Biochemist: The target is a nuclear transport factor 2 family protein from Dyadobacter: MIDMKQFSNEWIEAWNDHDIEKILSHYSEDIEFYSPIIKQLGTNSEGVIRDKNTLKDYFQKALGLYPDLFFNLHEILVGTESLILFYSSVNNKKSAEFMQFDQEGKINFVRAHYN

The starting binder is a nanobody, numbered sequentially along its chain: QVQLQESGGGLVQAGGSLRLSCAASGSISSLNLLDWDRQAPGKQRELVATINKGGRIIYADSVKGRFTISRDNAKNTVYLQMNSLKPEDTAVYYCNAFRASDIGDVTVYWGQGTQVTVSS

Structure prediction before any mutation:
Amino acid sequence: MIDMKQFSNEWIEAWNDHDIEKILSHYSEDIEFYSPIIKQLGTNSEGVIRDKNTLKDYFQKALGLYPDLFFNLHEILVGTESLILFYSSVNNKKSAEFMQFDQEGKINFVRAHYN
Amino acid sequence: QVQLQESGGGLVQAGGSLRLSCAASGSISSLNLLDWDRQAPGKQRELVATINKGGRIIYADSVKGRFTISRDNAKNTVYLQMNSLKPEDTAVYYCNAFRASDIGDVTVYWGQGTQVTVSS
Repeated sequence: MIDMKQFSNEWIEAWNDHDIEKILSHYSEDIEFYSPIIKQLGTNSEGVIRDKNTLKDYFQKALGLYPDLFFNLHEILVGTESLILFYSSVNNKKSAEFMQFDQEGKINFVRAHYN
Repeated sequence: QVQLQESGGGLVQAGGSLRLSCAASGSISSLNLLDWDRQAPGKQRELVATINKGGRIIYADSVKGRFTISRDNAKNTVYLQMNSLKPEDTAVYYCNAFRASDIGDVTVYWGQGTQVTVSS
């Protein structure tokens, strides 16, 4: 059983440390990652990433684009083997991120939302 | 509006070197990220190297130690020095630039691509 609060804090900390390997350690090799930003960055036209190597490239671009990236966690909502994180960035940009977990406690599905 | 044009590609023997250049039609000093990516036939486009406005550089694991990204802001040019080339480096190489104001607010300037072919 995943401790959802601990997972969320560690995920936020990994991003705030800009630690690509620690960030990626939260994700399954079978990841399916949906985000409107994927299309913006030209990663692919579907707006989805389905392998961990492509996810690494996408996250590394984000860290390079936003060297001052810092997430403030506001709330989590717990579901069946799933979680929604509500957090903000440095510019008060709001994000809501749905995450689903596999049996090993790794994220295998994401739908990211932004205002 | 920034237009990007790569040059320096070609045919080279394994173990050889090439230097790619990416000429920009405007200033690159204000752009948030500059990168090189590549696409081999039948494969997904993949990151090769990035350099951001502050000088932070990231390389893909497959090229680390062999490739060097650099930029010359005075010439509005990005470079990729490719040493110890292998047949698996064969791809079209793209230079891209990114302007960002906020998460999710990114303008991308796409390069045209230059072919690199490494023969055994």

Where does it sit?

Structural biologist: Against a largely helical surface, including target Q40, L41, K61, G64 and L65, with Y66, N91 and Y114 alongside. All three CDRs and some framework take part. Every structure and binding effect here is computed, not measured. Each variant is compared with the reference, the best design so far.

Biochemist: Any binding benefit from R56Y?

Structural biologist: No predicted benefit, no harm. This CDR2 arginine only grazes target H18 and L63, and tyrosine finds no lasting contact. Framework hydrogen bonds to target T54 and D57 disappear without apparent cost. The reference stays.

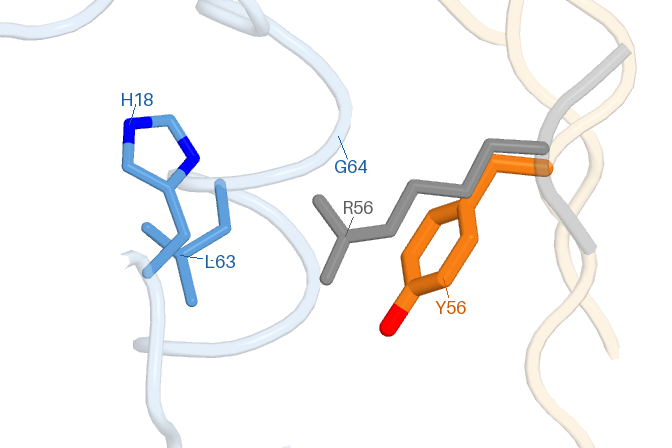
R56Y near target H18, L63 and G64, with the old side chain gray, the new one orange and target residues blue. Only one of the repeated predictions is pictured each time, with dashes for its possible hydrogen bonds; the description keeps to bonds found in a majority of the models.

Biochemist: Weaker or stronger with L33Y and F98L?

Structural biologist: Much weaker, by prediction, with no reliable pose. L33 in CDR1 rests on target K61, G64 and L65, and F98 in CDR3 on L41, K61 and L65. Enlarging one and shrinking the other may spoil their shared fit, but I can't separate them.

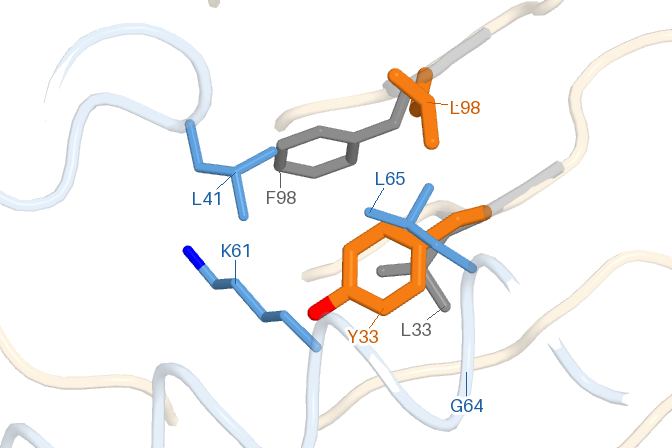
L33Y and F98L laid onto the earlier pose, beside target L41, K61, G64 and L65.

Biochemist: Would it bind better or worse after D102E and I103L?

Structural biologist: Far worse, the prediction says. In CDR3, D102 hydrogen-bonds to target Y66 and N91, while I103 lies against Y66 and Y114. E102 keeps only a backbone bond to N91, and L103 trades its packing for a backbone bond to target K93. Length and branching may both matter here.

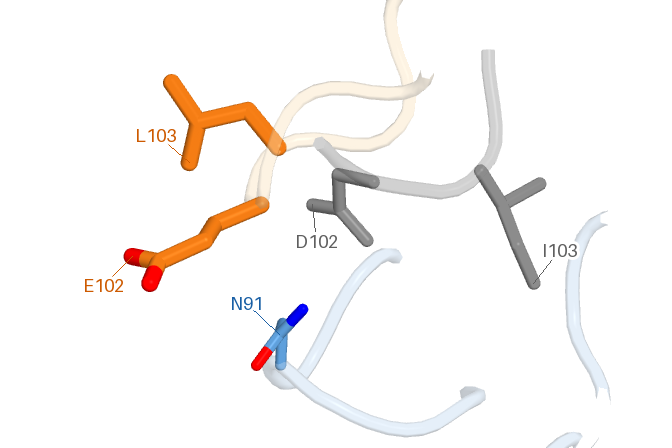
D102E and I103L near target N91, with the old binder laid onto the new pose.

Biochemist: After N32V and D102E, how well does it bind?

Structural biologist: Probably far less well; no convincing pose emerges. N32 in CDR1 only brushes target G64 and L65, whereas D102 makes hydrogen bonds. Both variants containing E102 fare badly, which casts suspicion on its extra length without isolating it.

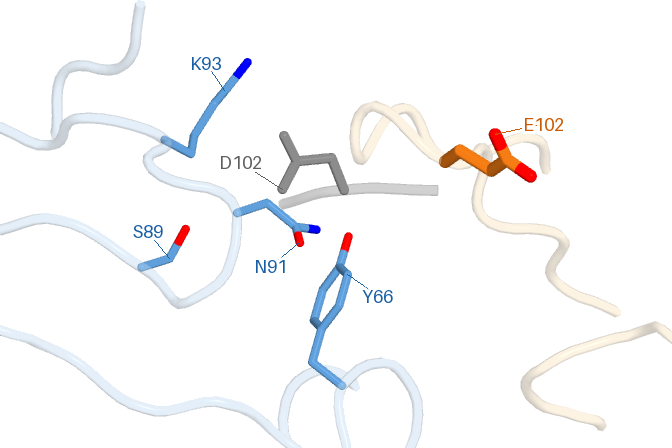
D102E laid onto the earlier pose, beside target Y66, S89, N91 and K93.

Biochemist: If I introduce N52T and I58T, does binding go down?

Structural biologist: Yes, it is predicted to drop. Both are in CDR2. T52 still touches target G64 but lacks the asparagine's hydrogen bond to its backbone. The smaller, more polar T58 hardly reaches target Q60, where isoleucine packed. Either loss could matter.

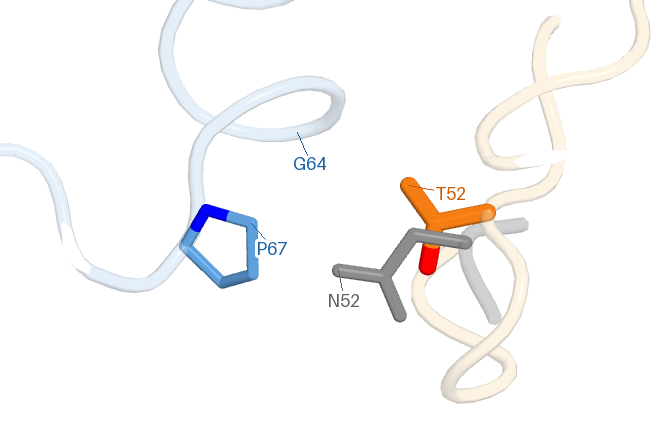
N52T beside target G64 and P67.

Biochemist: Any benefit from N52S alone?

Structural biologist: None. It's a large predicted liability, with no dependable pose. A glycine leaves its backbone accessible, and I infer that the asparagine amide reaches target G64 in a way a shorter hydroxyl side chain cannot.

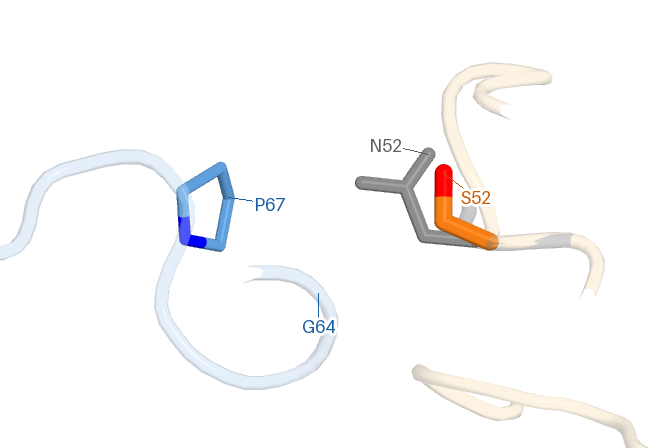
N52S beside target G64 and P67.

Biochemist: Weaker or stronger with I103K and D105L?

Structural biologist: Weaker, as modelled. Lysine gives up the packing on target Y66 and Y114 and merely skims target K93, a like charge. CDR3 position 105 hardly touches target Q40 either way, and neighbouring backbone bonds to Y66 and Q40 vanish. I suspect the lysine, though it isn't isolated.

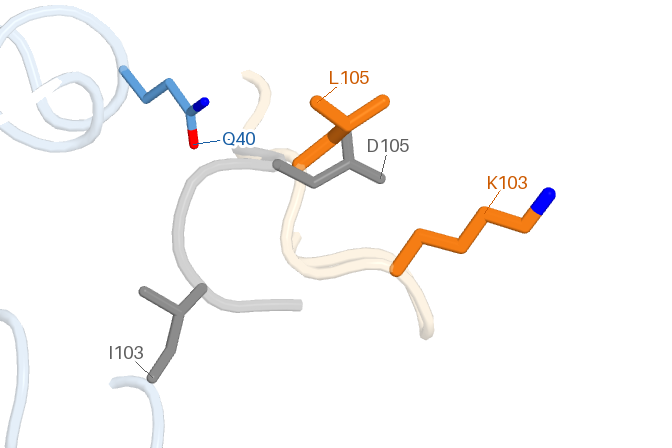
I103K and D105L near target Q40, with the old binder laid onto the new pose.

Biochemist: Better or worse after F98Y?

Structural biologist: Better, by prediction. The ring still lies on target L41 and L65, and the tyrosine now hydrogen-bonds to target K61. Binder V108 also settles against L41. A hydroxyl seems well suited to a spot where leucines border a lysine. This becomes the reference.

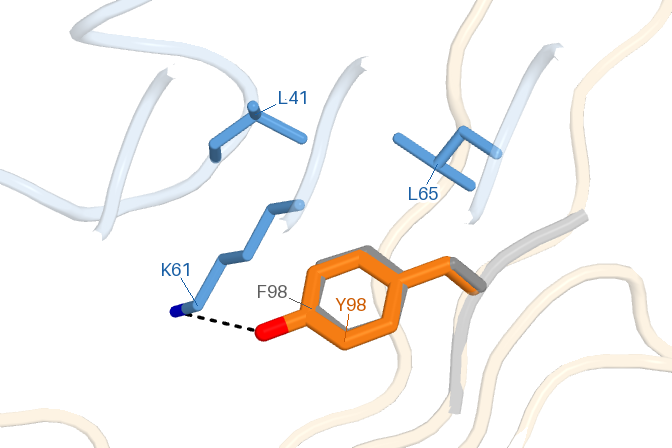
F98Y among target L41, K61 and L65.

Biochemist: How well does it bind after D105G and V108P?

Structural biologist: Probably about as well as before. Position 105 stays peripheral, and further along CDR3, proline leans on target Q40 where valine leaned on L41. Nearby gains and losses seem to cancel. Neither substitution is kept.

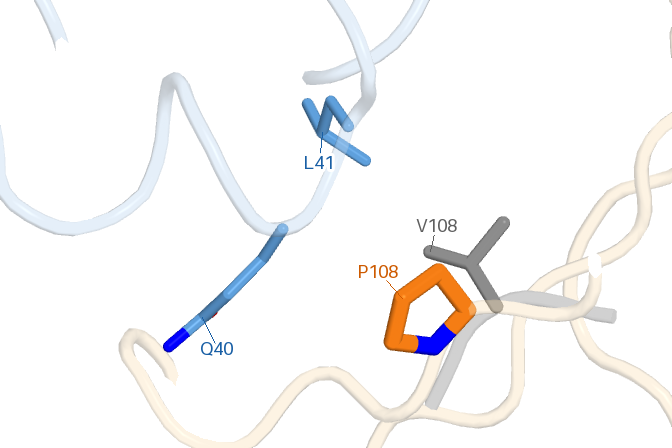
V108P beside target Q40 and L41.

Biochemist: With N52K and D102T, does binding go down?

Structural biologist: Yes, sharply in the prediction, and no pose is trustworthy. A long, charged lysine replaces the amide bonded to target G64. Threonine removes the carboxylate beside target N91 and K93. Either could be responsible.

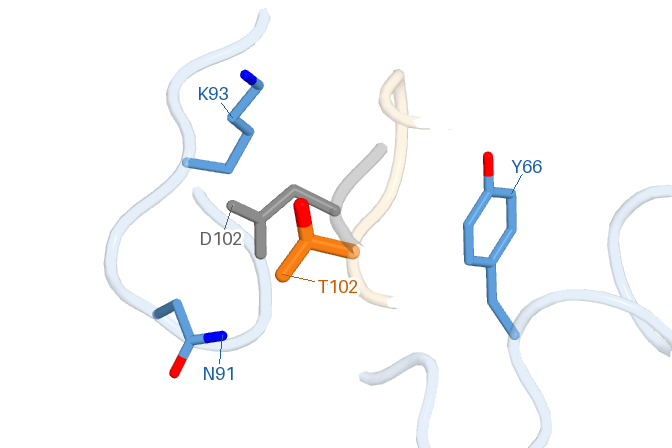
D102T beside target Y66, N91 and K93.

Biochemist: Any benefit from S101W and I103M?

Structural biologist: Neither benefit nor harm is expected. CDR3 position 101 only grazes target N91, even as tryptophan. Flexible, nonpolar methionine keeps target Y66 and Y114 and reaches L69, F71 and K93. Touching more doesn't bring a gain here, so the reference stands.

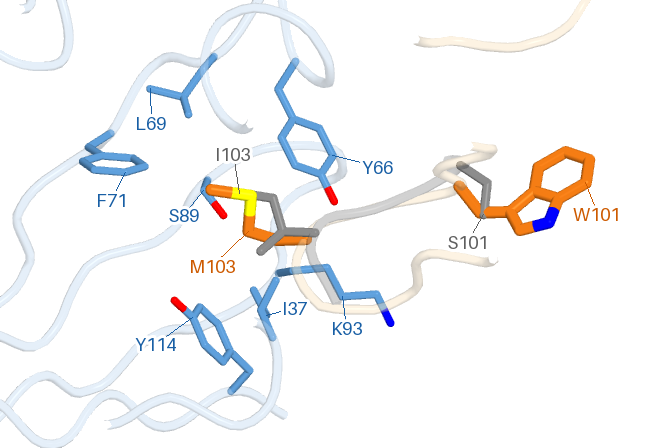
S101W and I103M, with target residues including Y66, L69, F71, K93 and Y114.

Biochemist: Weaker or stronger with Y98W?

Structural biologist: Predicted to be far weaker, without a credible pose. Tyrosine fits against target L41 and L65 while bonding to K61. The bulkier indole lacks that hydroxyl and probably doesn't fit the space.

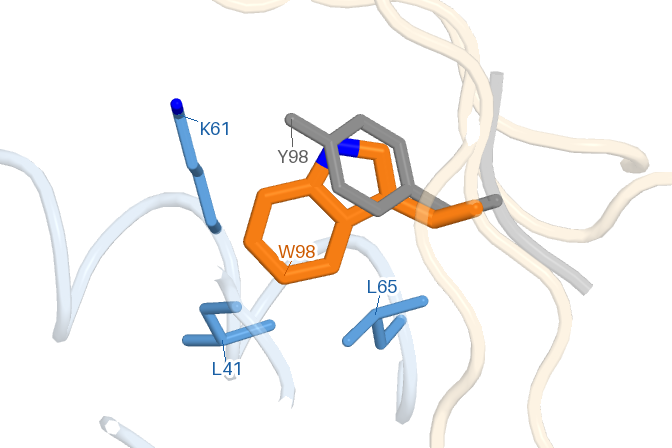
Y98W among target L41, K61 and L65.

Biochemist: Better or worse after R56L?

Structural biologist: Neither, it should be similar. Arginine's glancing contacts with target H18, L63 and G64 give way to nothing stable. As with tyrosine, this suggests position 56 contributes little. Arginine stays.

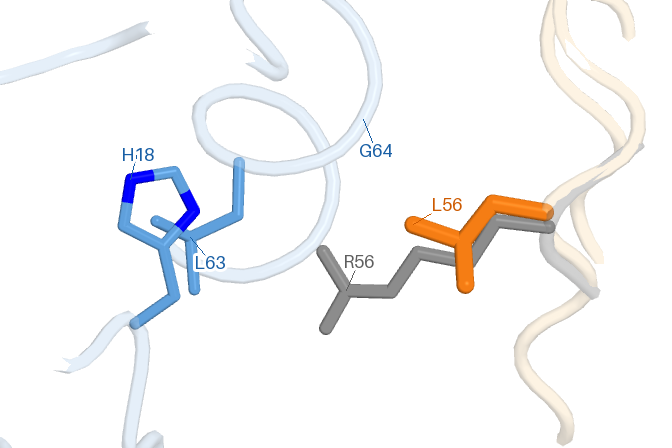
R56L near target H18, L63 and G64.

Biochemist: After G104L and V106I, how well does it bind?

Structural biologist: Probably better than before. In CDR3, L104 keeps glycine's backbone bond to target Q40 and adds a side chain against target P36 and Y114. I106 stays on target L41 and gains a backbone bond to Q40, while I103 picks up target I37 and a backbone bond to Y66.

In the framework, D37 loses a salt bridge to target K61, Q44 loses its bond to target T54, and D61 nears the like-charged target E21. Covering more nonpolar surface plausibly outweighs that. The pair shares the credit and enters the reference.

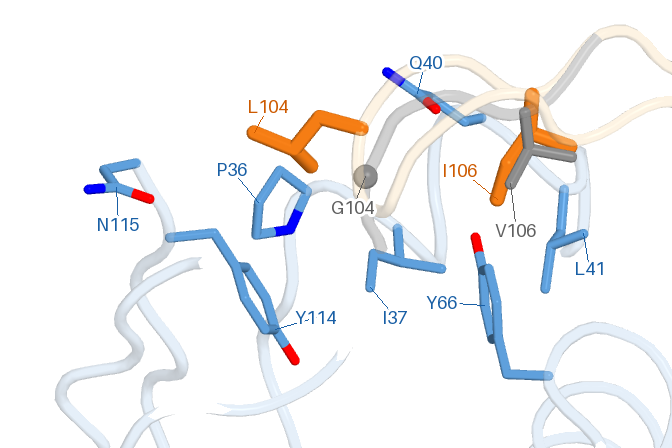
G104L and V106I, with target residues including P36, I37, Q40, L41 and Y114.

Biochemist: If I introduce L33W and R56H, does binding go down?

Structural biologist: Yes, the predicted drop is large. Tryptophan keeps target K61 and L65 but exchanges G64 for Q60, and binder N52 stops packing against G64. H56 makes no stable contact. Since position 56 tolerates other replacements, bulk at 33 is the likelier cause, though unproven.

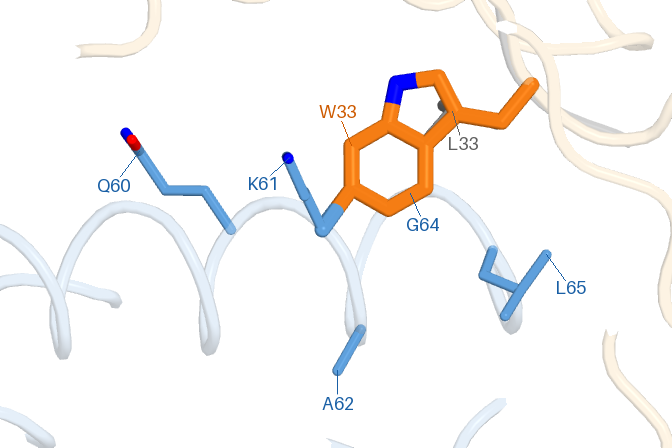
L33W beside target Q60, K61, A62, G64 and L65.

Biochemist: Any benefit from Y98G?

Structural biologist: None. It's a predicted liability. Glycine loses target L41 and the bond to K61, and scarcely meets L65. Binder W110 also lets go of target L41 and G42. The D37 and Q44 contacts return, but apparently cannot replace the ring.

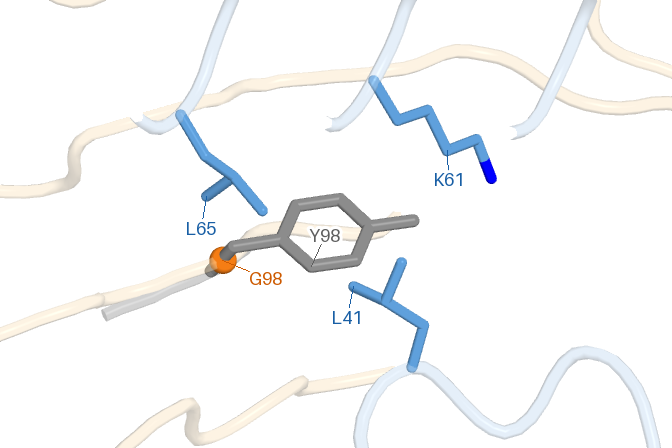
Y98G among target L41, K61 and L65.

Biochemist: Which design is best overall?

Structural biologist: The one carrying F98Y, G104L and V106I, predicted to bind far better than the start, with a confidently modelled interface: QVQLQESGGGLVQAGGSLRLSCAASGSISSLNLLDWDRQAPGKQRELVATINKGGRIIYADSVKGRFTISRDNAKNTVYLQMNSLKPEDTAVYYCNAYRASDILDITVYWGQGTQVTVSS

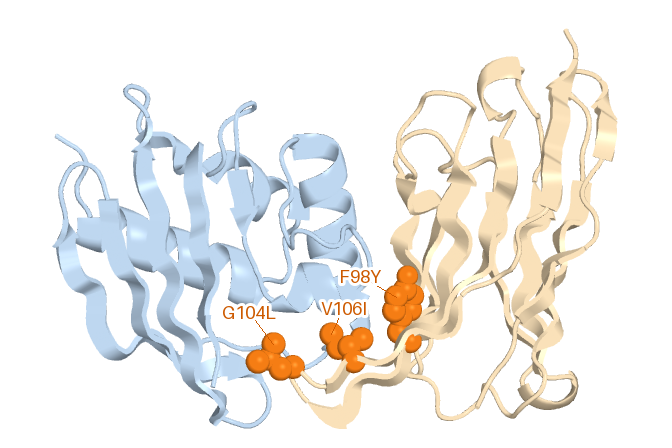
The final complex, target pale blue and binder pale orange, with side chains that differ from the start as orange spheres.

Biochemist: So what does this target want from a binder?

Structural biologist: The predictions favor tyrosine at binder position 98, covering target L41 and L65 and bonding to K61; tryptophan and glycine both do worse. They favor nonpolar side chains at 103, 104 and 106, against target P36, I37, L41, Y66 and Y114, with backbone bonds to Q40 and Y66.

They also favor keeping N52 for the backbone of target G64 and, on evidence from paired substitutions, L33, I58 and the short acidic D102 beside target N91 and K93. Framework D35 and D61 form salt bridges with target K61 and K56, though neither is varied. Positions 56, 101 and 105 look permissive. The likely things to avoid are large aromatics at 33, a hydroxyl residue replacing the amide at 52, glutamate at 102 and positive charge at 103.